Side-chain swaps in a minibinder against MraZ

The target is the division/cell wall cluster transcriptional repressor MraZ from Euzebya.

Target sequence: MWGIVGEQDNIVEDGIELDDEFLGEFHHSVDAKGRLVLPSDHRSLIGKETIHMTLGFDNIMTIHPPADWVKIRASVGEMRRGDRSQRRTARALFSNASKQTLDKQGRITIPPNLREKCGLTKEVVVVGMGEFIEVWPQDRWESEQGEANDLYVNTDETTGMGSL

Starting binder sequence: MEDMELTEREREIARRFVEAGRSERAMLAAARAIFRARLREHRREHGGEGFYDYYFLGYLKFKAAVRAEYRRLRAEREARQ

Co-folded model of the target and the binder:
Amino acid sequence: MWGIVGEQDNIVEDGIELDDEFLGEFHHSVDAKGRLVLPSDHRSLIGKETIHMTLGFDNIMTIHPPADWVKIRASVGEMRRGDRSQRRTARALFSNASKQTLDKQGRITIPPNLREKCGLTKEVVVVGMGEFIEVWPQDRWESEQGEANDLYVNTDETTGMGSL
Amino acid sequence: MEDMELTEREREIARRFVEAGRSERAMLAAARAIFRARLREHRREHGGEGFYDYYFLGYLKFKAAVRAEYRRLRAEREARQ
């Protein structure tokens, strides 16, 4: 049982070796102006750095600190020369990207178009992904986590899948 | 980046979705959760090196492979009916 992802049992105690990682699952909300207070652990890692936010796979919002964004630009730069699917992914990533610093309350402001594309209206789940952060609509997160959990139970085998 | 191959357990998941009459869309949503576990594993094995090549290119290849397996099994099941 792996506890990096959305697990009620906190079994990721070896996460100590990854102190500079974005970890955990946090239930927060987006206000009427599109502001989201990031979890305190994530704010501590970001500090005063300029982060990038954008549209990730399957319309899941992502937040990237500067060192992470450099790696993304390198990888996505090569996708611009790839097949149609790769080029569409690269276009979506860059065209939806914006950057900002956290305000004094540790908030980001999610642009309206990105909020709409990601379905972020009120209740959200902020999920640490190691090098970056994901922001999910809460009902979608709960539905997809339930589906994944049911899949593991119904396959009668979990060893190779880990904590999917 | 190497080609993405499904494990036997991942092929079994596609099989179970086909046998249960679940849609391709439902299976692809579950595939996202499966790939998240692969991301964690990749990071553990490579210390973050090549992570975003694997994340972006790997997911697209994984999704295509899972879709192809689902469609293959669905066609195979329909031929047996």
């Amino acid at each position: 049982m792996w506890g990096i992802v959305g697990e009620q049992d906190n079994i990721v105690e070896d996460g100590i070796e990854l102190d500079d990682e974005f970890l955990g699952e946090f239930h927060h909300s987006v206000d009427a102006k599109g502001r989201l207070v990031l979890p305190s652990d994530h704010r501590s890692l970001i500090g005063k750095e300029t982060i990038h936010m954008t549209l990730g796979f399957d319309n899941i919002m992502t937040i990237h600190p500067p060192a992470d964004w450099v790696k993304i630009r390198a990888s996505v730069g090569e996708m611009r020369r790839g097949d149609r699917s790769q080029r569409r992914t690269a276009r979506a990533l860059f065209s939806n990207a914006s950057k900002q610093t956290l305000d004094k309350q540790g908030r980001i402001t999610i642009p309206p178009n990105l909020r709409e594309k990601c379905g972020l209206t009120k209740e959200v789940v902020v999920v640490g992904m190691g090098e970056f952060i994901e922001v999910w609509p809460q009902d979608r997160w709960e539905s997809e986590q339930g589906e994944a959990n049911d899949l593991y139970v119904n396959t009668d085998e979990t060893t190779g899948m880990g904590s999917l | 980046m190497e080609d993405m191959e499904l494990t036997e357990r991942e092929r079994e998941i596609a099989r179970r979705f086909v046998e249960a009459g679940r849609s391709e869309r439902a299976m692809l949503a579950a595939a996202r959760a499966i790939f998240r576990a692969r991301l964690r594993e990749h990071r553990r094995e490579h210390g973050g090196e090549g992570f975003y090549d694997y994340y972006f290119l790997g997911y697209l290849k994984f999704k295509a492979a899972v879709r192809a397996e689902y469609r293959r099994l669905r066609a195979e099941r329909e031929a047996r009916q």

Every structure and outcome here reflects how a prediction model sees the interface, and none is a laboratory measurement.

Q: With the starting binder as the reference, what does R9->F/F17->Y/R44->K do?

A: The candidate is predicted to bind about as well, so the reference stays. In the binder's first helix, R9 has no lasting contact, whereas F9 rests against target G160 and L164. Y17 trades the old contact with target L151 for hydrogen bonds to target E147. Binder position 44, in the second helix, stays unengaged. New contacts need not add up to a net gain.

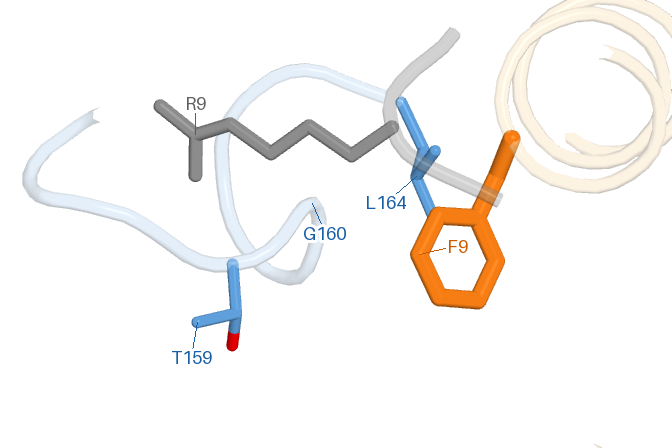
R9->F near target T159, G160 and L164, with the old binder overlaid on the new pose, the old side chain gray, the new one orange and target residues blue. Dashes in these pictures mark polar contacts in a single prediction; the text goes by what most predictions agree on, which may be fewer bonds.

Q: How does Y55->L/Y59->N/L60->H fare?

A: It is expected to be a far weaker binder and is dropped. In the reference, all three of these third-helix residues lie against target F57, and Y59 also hydrogen-bonds to target D58. The model cannot place the candidate reliably. Smaller or more polar side chains probably strip the nonpolar cover from target F57, though no single swap can be blamed.

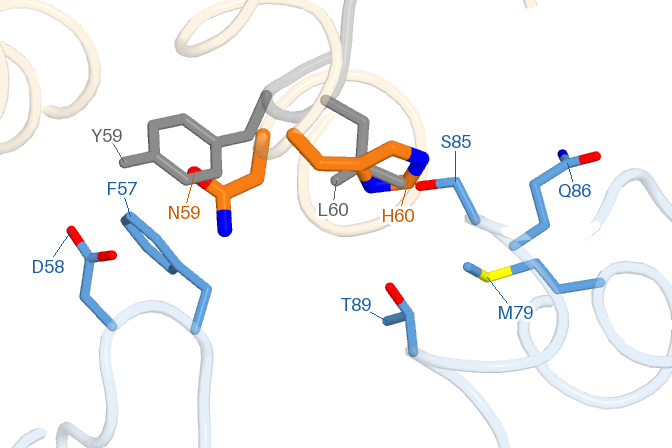
L60->H and Y59->N with target F57, D58, M79 and Q86.

Q: What follows from A30->Y/D53->Q?

A: The modelled interaction gets weaker, and the reference stands. Binder A30, in the second helix, sits against target E147, while D53, in the third, hydrogen-bonds to target S75. The candidate's placement is uncertain, so its contacts cannot be read. Tyrosine may crowd a site that suits alanine, or the longer glutamine may miss the serine.

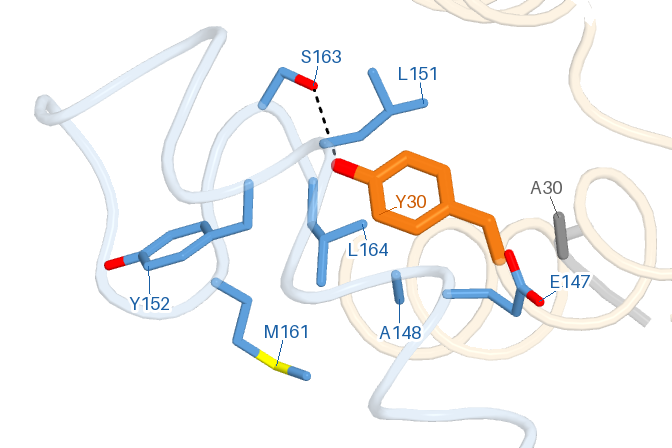
A30->Y with target E147, A148, L151 and Y152.

Q: What about F17->R/G48->S?

A: This candidate is predicted to bind better and becomes the reference. Binder R17 keeps the contact with target L151 and adds a salt bridge to target E147. Arginine can do both because its charged tip sits on a long nonpolar stem. In the loop before the third helix, S48 only grazes target E131, as glycine does. The salt bridge is a plausible cause, but the swaps are not tested apart.

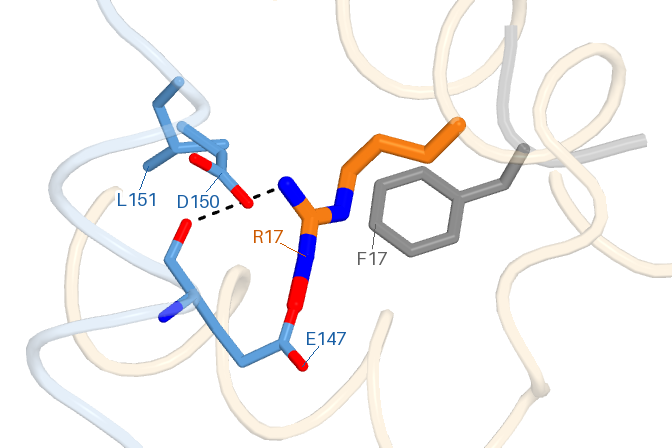
F17->R with target E147, D150 and L151.

Q: How does I13->E/R32->F compare with the reference?

A: The predicted effect is negative, so neither swap is kept. In the binder's first helix, E13 still touches target L151, but brings a charge to a nonpolar contact. In the second helix, F32 lies against target F57, D58 and W136, giving up the arginine's salt bridges to target D58 and E144. Either the new charge or the lost pairing could account for the decline.

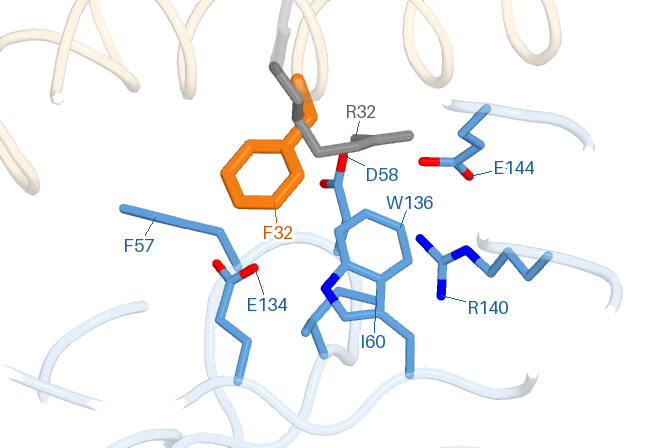
R32->F with target F57, D58, W136 and E144.

Q: What happens with R9->H/R43->Y/D53->S?

A: The candidate is predicted to bind much worse and is set aside. In the reference, binder R9 just brushes target T159, R43 in the second helix forms a salt bridge with target E21, and D53 hydrogen-bonds to target S75. No dependable arrangement emerges after the swaps. Disturbing the latter two polar links is a reasonable suspect, since tyrosine has no positive charge and serine has less reach than aspartate.

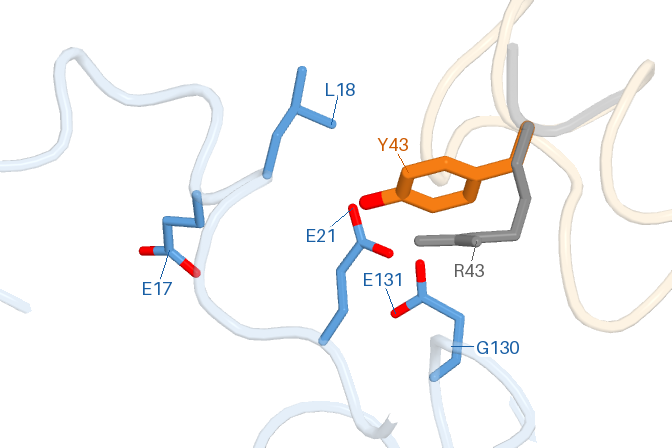
R43->Y with target E21, G130 and E131, the candidate overlaid on the earlier design's pose.

Q: Where does A26->G/F56->I lead?

A: The modelled interaction is essentially unchanged, and the reference is retained. Binder position 26, early in the second helix, skims target E147 as either residue. In the third helix, I56 keeps the phenylalanine's contacts with target F57, I72, S75, V76 and M79, losing only L93. This largely hydrophobic patch appears not to require an aromatic ring.

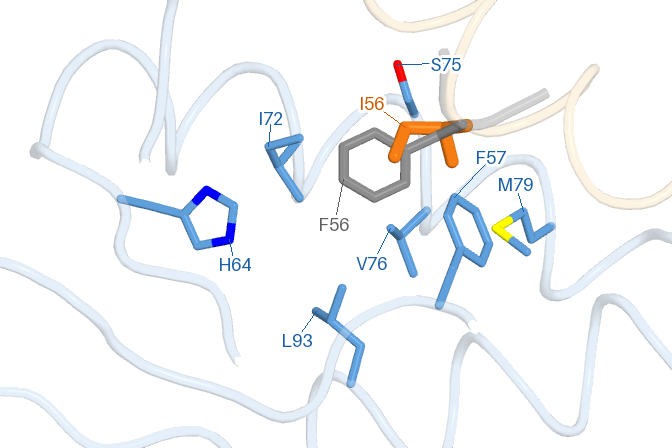
F56->I with target F57, I72, V76, M79 and L93.

Q: What does F56->L do alone?

A: It is expected to make a stronger binder, and this candidate becomes the reference. Binder L56 touches target F57, I72 and M79, a narrower set than phenylalanine reaches. Meanwhile binder Y52 gains a hydrogen bond to target H64 and contact with F132, and binder R43 meets target G130. Leucine may let its neighbors settle more closely. Isoleucine brought no gain alongside A26->G, so shape probably matters as well as size.

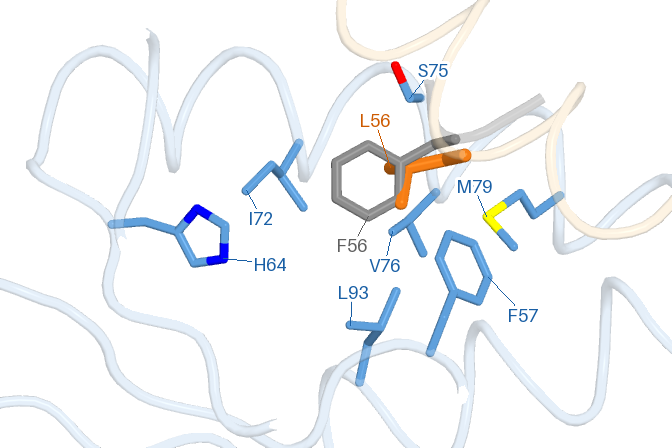
F56->L with target F57, H64, I72 and M79.

Q: What is the outcome of R17->F/L57->K?

A: The candidate is inferior by the computed score and goes no further. Binder F17 touches target L151 but cannot keep the salt bridge to E147. In the third helix, binder L57 rests against target M79, whereas K57 makes only glancing contact with M79 and Q86. Lysine is likely a poor partner for the nonpolar methionine, although the two losses cannot be separated here.

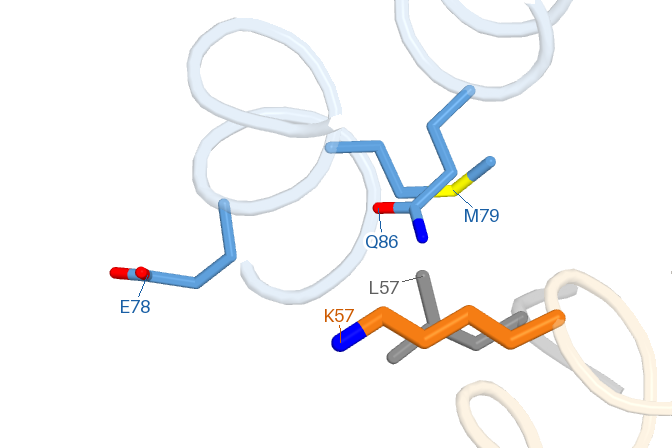
L57->K with target E78, M79 and Q86.

Q: How does the single swap A26->N turn out?

A: The modelled interaction gets far weaker, so alanine stays. Binder A26 has only a faint contact with target E147, yet with asparagine the model finds no trustworthy placement. The contacts do not explain so large an effect. Since glycine was tolerated earlier, one possibility is that there is room only for a very small residue.

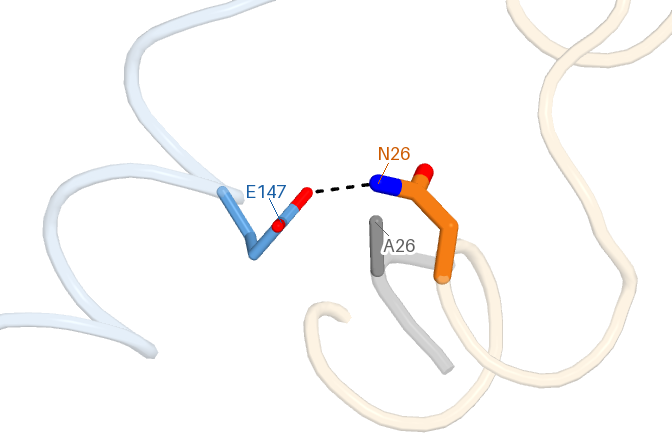
A26->N beside target E147.

Q: And R9->E?

A: The predicted effect is negative, and the swap is not kept. Binder R9 lightly touches target E157, while E9 has no persistent partner. Binder Y52 also loses its hydrogen bond to target H64, and R43 its contact with G130. Repulsion from the acidic E157 is a plausible cause, consistent with uncharged phenylalanine being tolerated here in the first candidate.

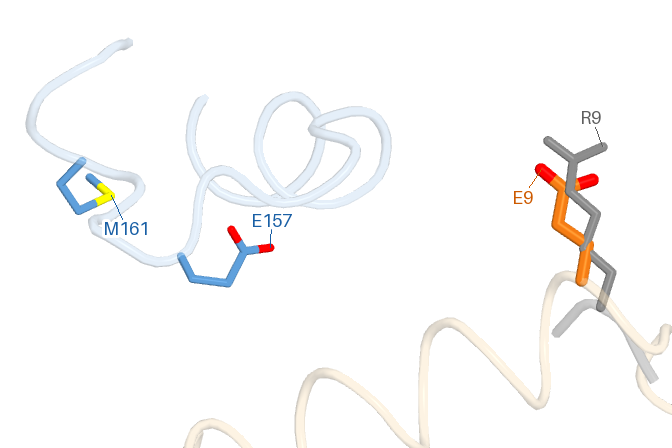
R9->E with target E157 and M161.

Q: What comes of A37->R/L57->F/A65->N?

A: The candidate is predicted to bind better, and all three swaps enter the reference. In the binder's second helix, R37 reaches target Y152, where alanine had no steady partner. Binder F57 keeps the leucine's contact with target M79 and extends to E78 and Q86. Binder N65, in the third helix, stays unengaged. The larger side chains at 37 and 57 probably help by covering more target surface, but their shares are unknown.

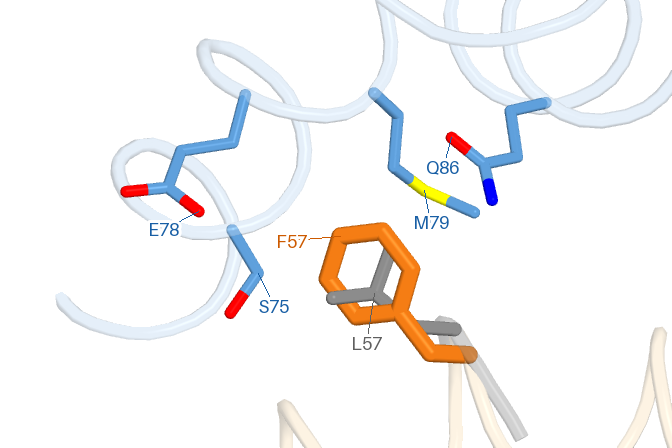
Binder L57->F with target S75, E78, M79 and Q86.

Q: What is the effect of R32->E?

A: This candidate is expected to be a much weaker binder, and the reference holds. Binder R32 forms a salt bridge with target D58, despite lying near the positive target R140. With glutamate, the model cannot settle on a binding arrangement. The reversed charge would face target D58, with E134 and E144 nearby. Together with the earlier candidate carrying phenylalanine here, this suggests that the site favors a positive charge.

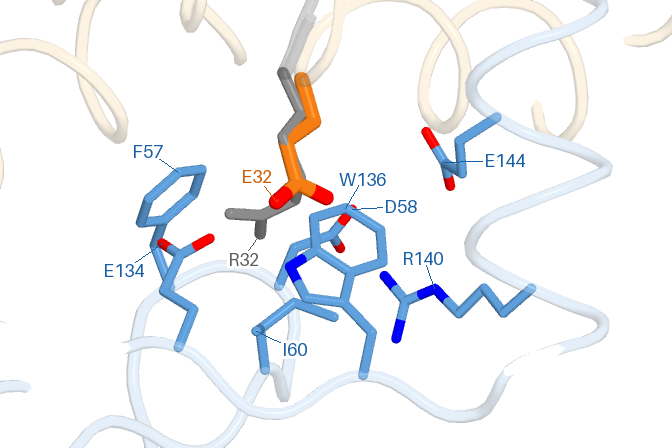
R32->E with target D58, E134, R140 and E144.

Q: How does A29->N/L60->N do?

A: It is far inferior by the computed score and is discarded. Binder A29, in the second helix, lies against target E144, and L60 against target F57 and Q86. The candidate has no reliable placement. Asparagine may be too large at 29 or too polar at 60. Both candidates that replace L60 with a polar residue fare badly, but each carries other swaps.

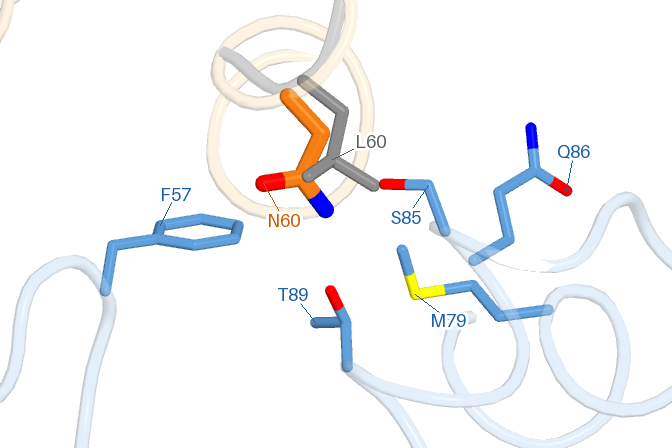
L60->N with target F57, M79 and Q86, the candidate overlaid on the earlier design's pose.

Q: What results from R17->F/R40->L?

A: The modelled interaction gets stronger, making this the reference. Binder F17 keeps target L151 and gives up the salt bridge to E147. In the second helix, R40 has no stable contact, but L40 nestles against target L23 and M129, a natural hydrophobic match. Elsewhere, binder R32 gains a salt bridge to target E134, and binder I34 meets target Y152. R17->F also appeared in a candidate that fared worse, so L40 is the likelier contributor, though it is not tested alone.

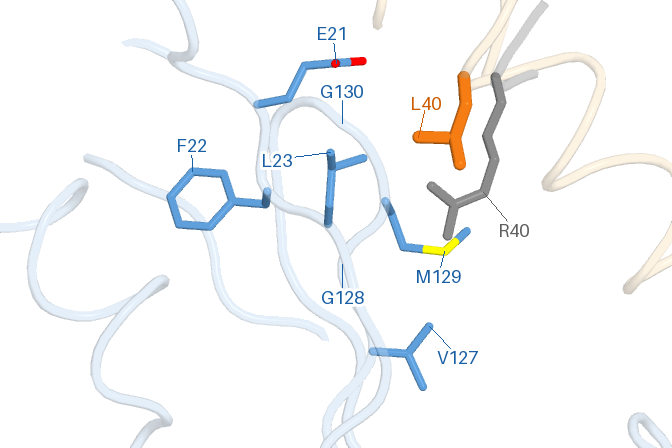
R40->L with target F22, L23, V127 and M129.

Q: What does R22->A change?

A: The candidate is predicted to bind about the same, so R22 stays. This residue, in the loop after the binder's first helix, forms a salt bridge with target E147 that alanine cannot make. Binder I13 also loses target L151, while binder R36 gains a salt bridge to target E25. The link to E147 may be dispensable, or its loss may be offset.

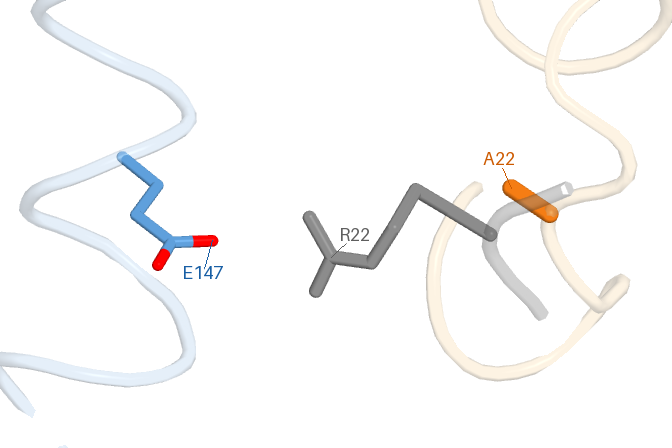
R22->A near target E147.

Q: How does E8->M/R43->F fare?

A: It is predicted to bind worse, and the reference is unchanged. Binder position 8, in the first helix, has no steady contact either way. F43 still touches target E21, G130 and E131, but loses the arginine's salt bridges to D20 and E131. The binder shifts, and its R32 loses target E134 and W136. An uncharged ring probably suits these acidic loops poorly, as the earlier candidate with Y43 also suggests.

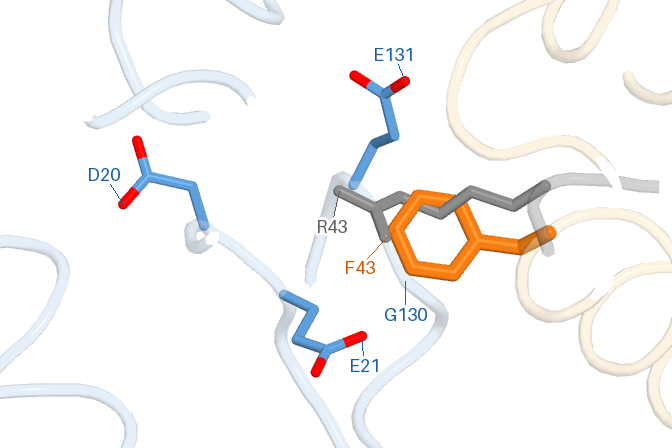
R43->F with target D20, E21, G130 and E131.

The best design overall is the reference reached with R17->F/R40->L. It has a confidently modelled interface and is predicted to bind far better than the start. Position 17 is back to phenylalanine, so the net swaps are A37->R/R40->L/G48->S/F56->L/L57->F/A65->N.

Final binder sequence: MEDMELTEREREIARRFVEAGRSERAMLAAARAIFRRRLLEHRREHGSEGFYDYYLFGYLKFKANVRAEYRRLRAEREARQ

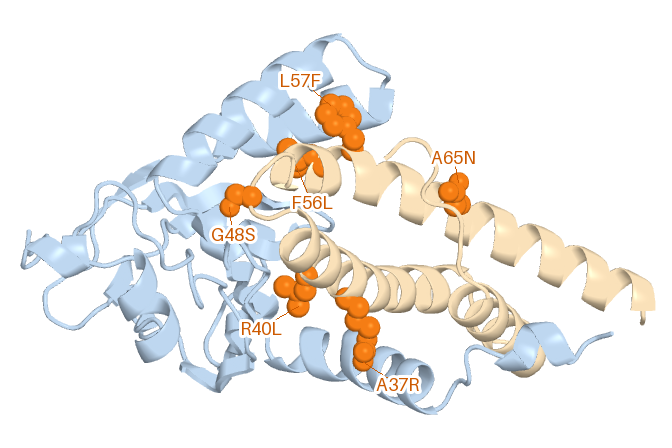
The whole final complex, with the target pale blue, the binder pale orange and side chains that differ from the start as orange spheres.

Against this target, the predictions favor a third helix that covers target F57 and M79 with aromatic and aliphatic side chains: binder Y55, L56, F57, Y59 and L60. At 56, leucine is preferred to phenylalanine. Beside this patch, binder Y52 hydrogen-bonds to target H64 and D68, and D53 to target S75. Further nonpolar contacts come from binder L40 on target L23 and M129, and from I13 and F17 on target L151.

The predictions also favor arginine at binder 32, facing target D58 and E134, and at 43, facing target D20 and E131. Binder R37 adds reach to target Y152 and N149, whereas the salt bridges from 17 and 22 to target E147 appear optional.

They argue against acidic residues at binder 9 and 32, and against asparagine at 26, where a very small residue seems to fit. On the less direct evidence of combined swaps, they also discourage larger residues at 29 and 30, aromatic rings at 43, replacing D53, and polar residues at 57 and 60.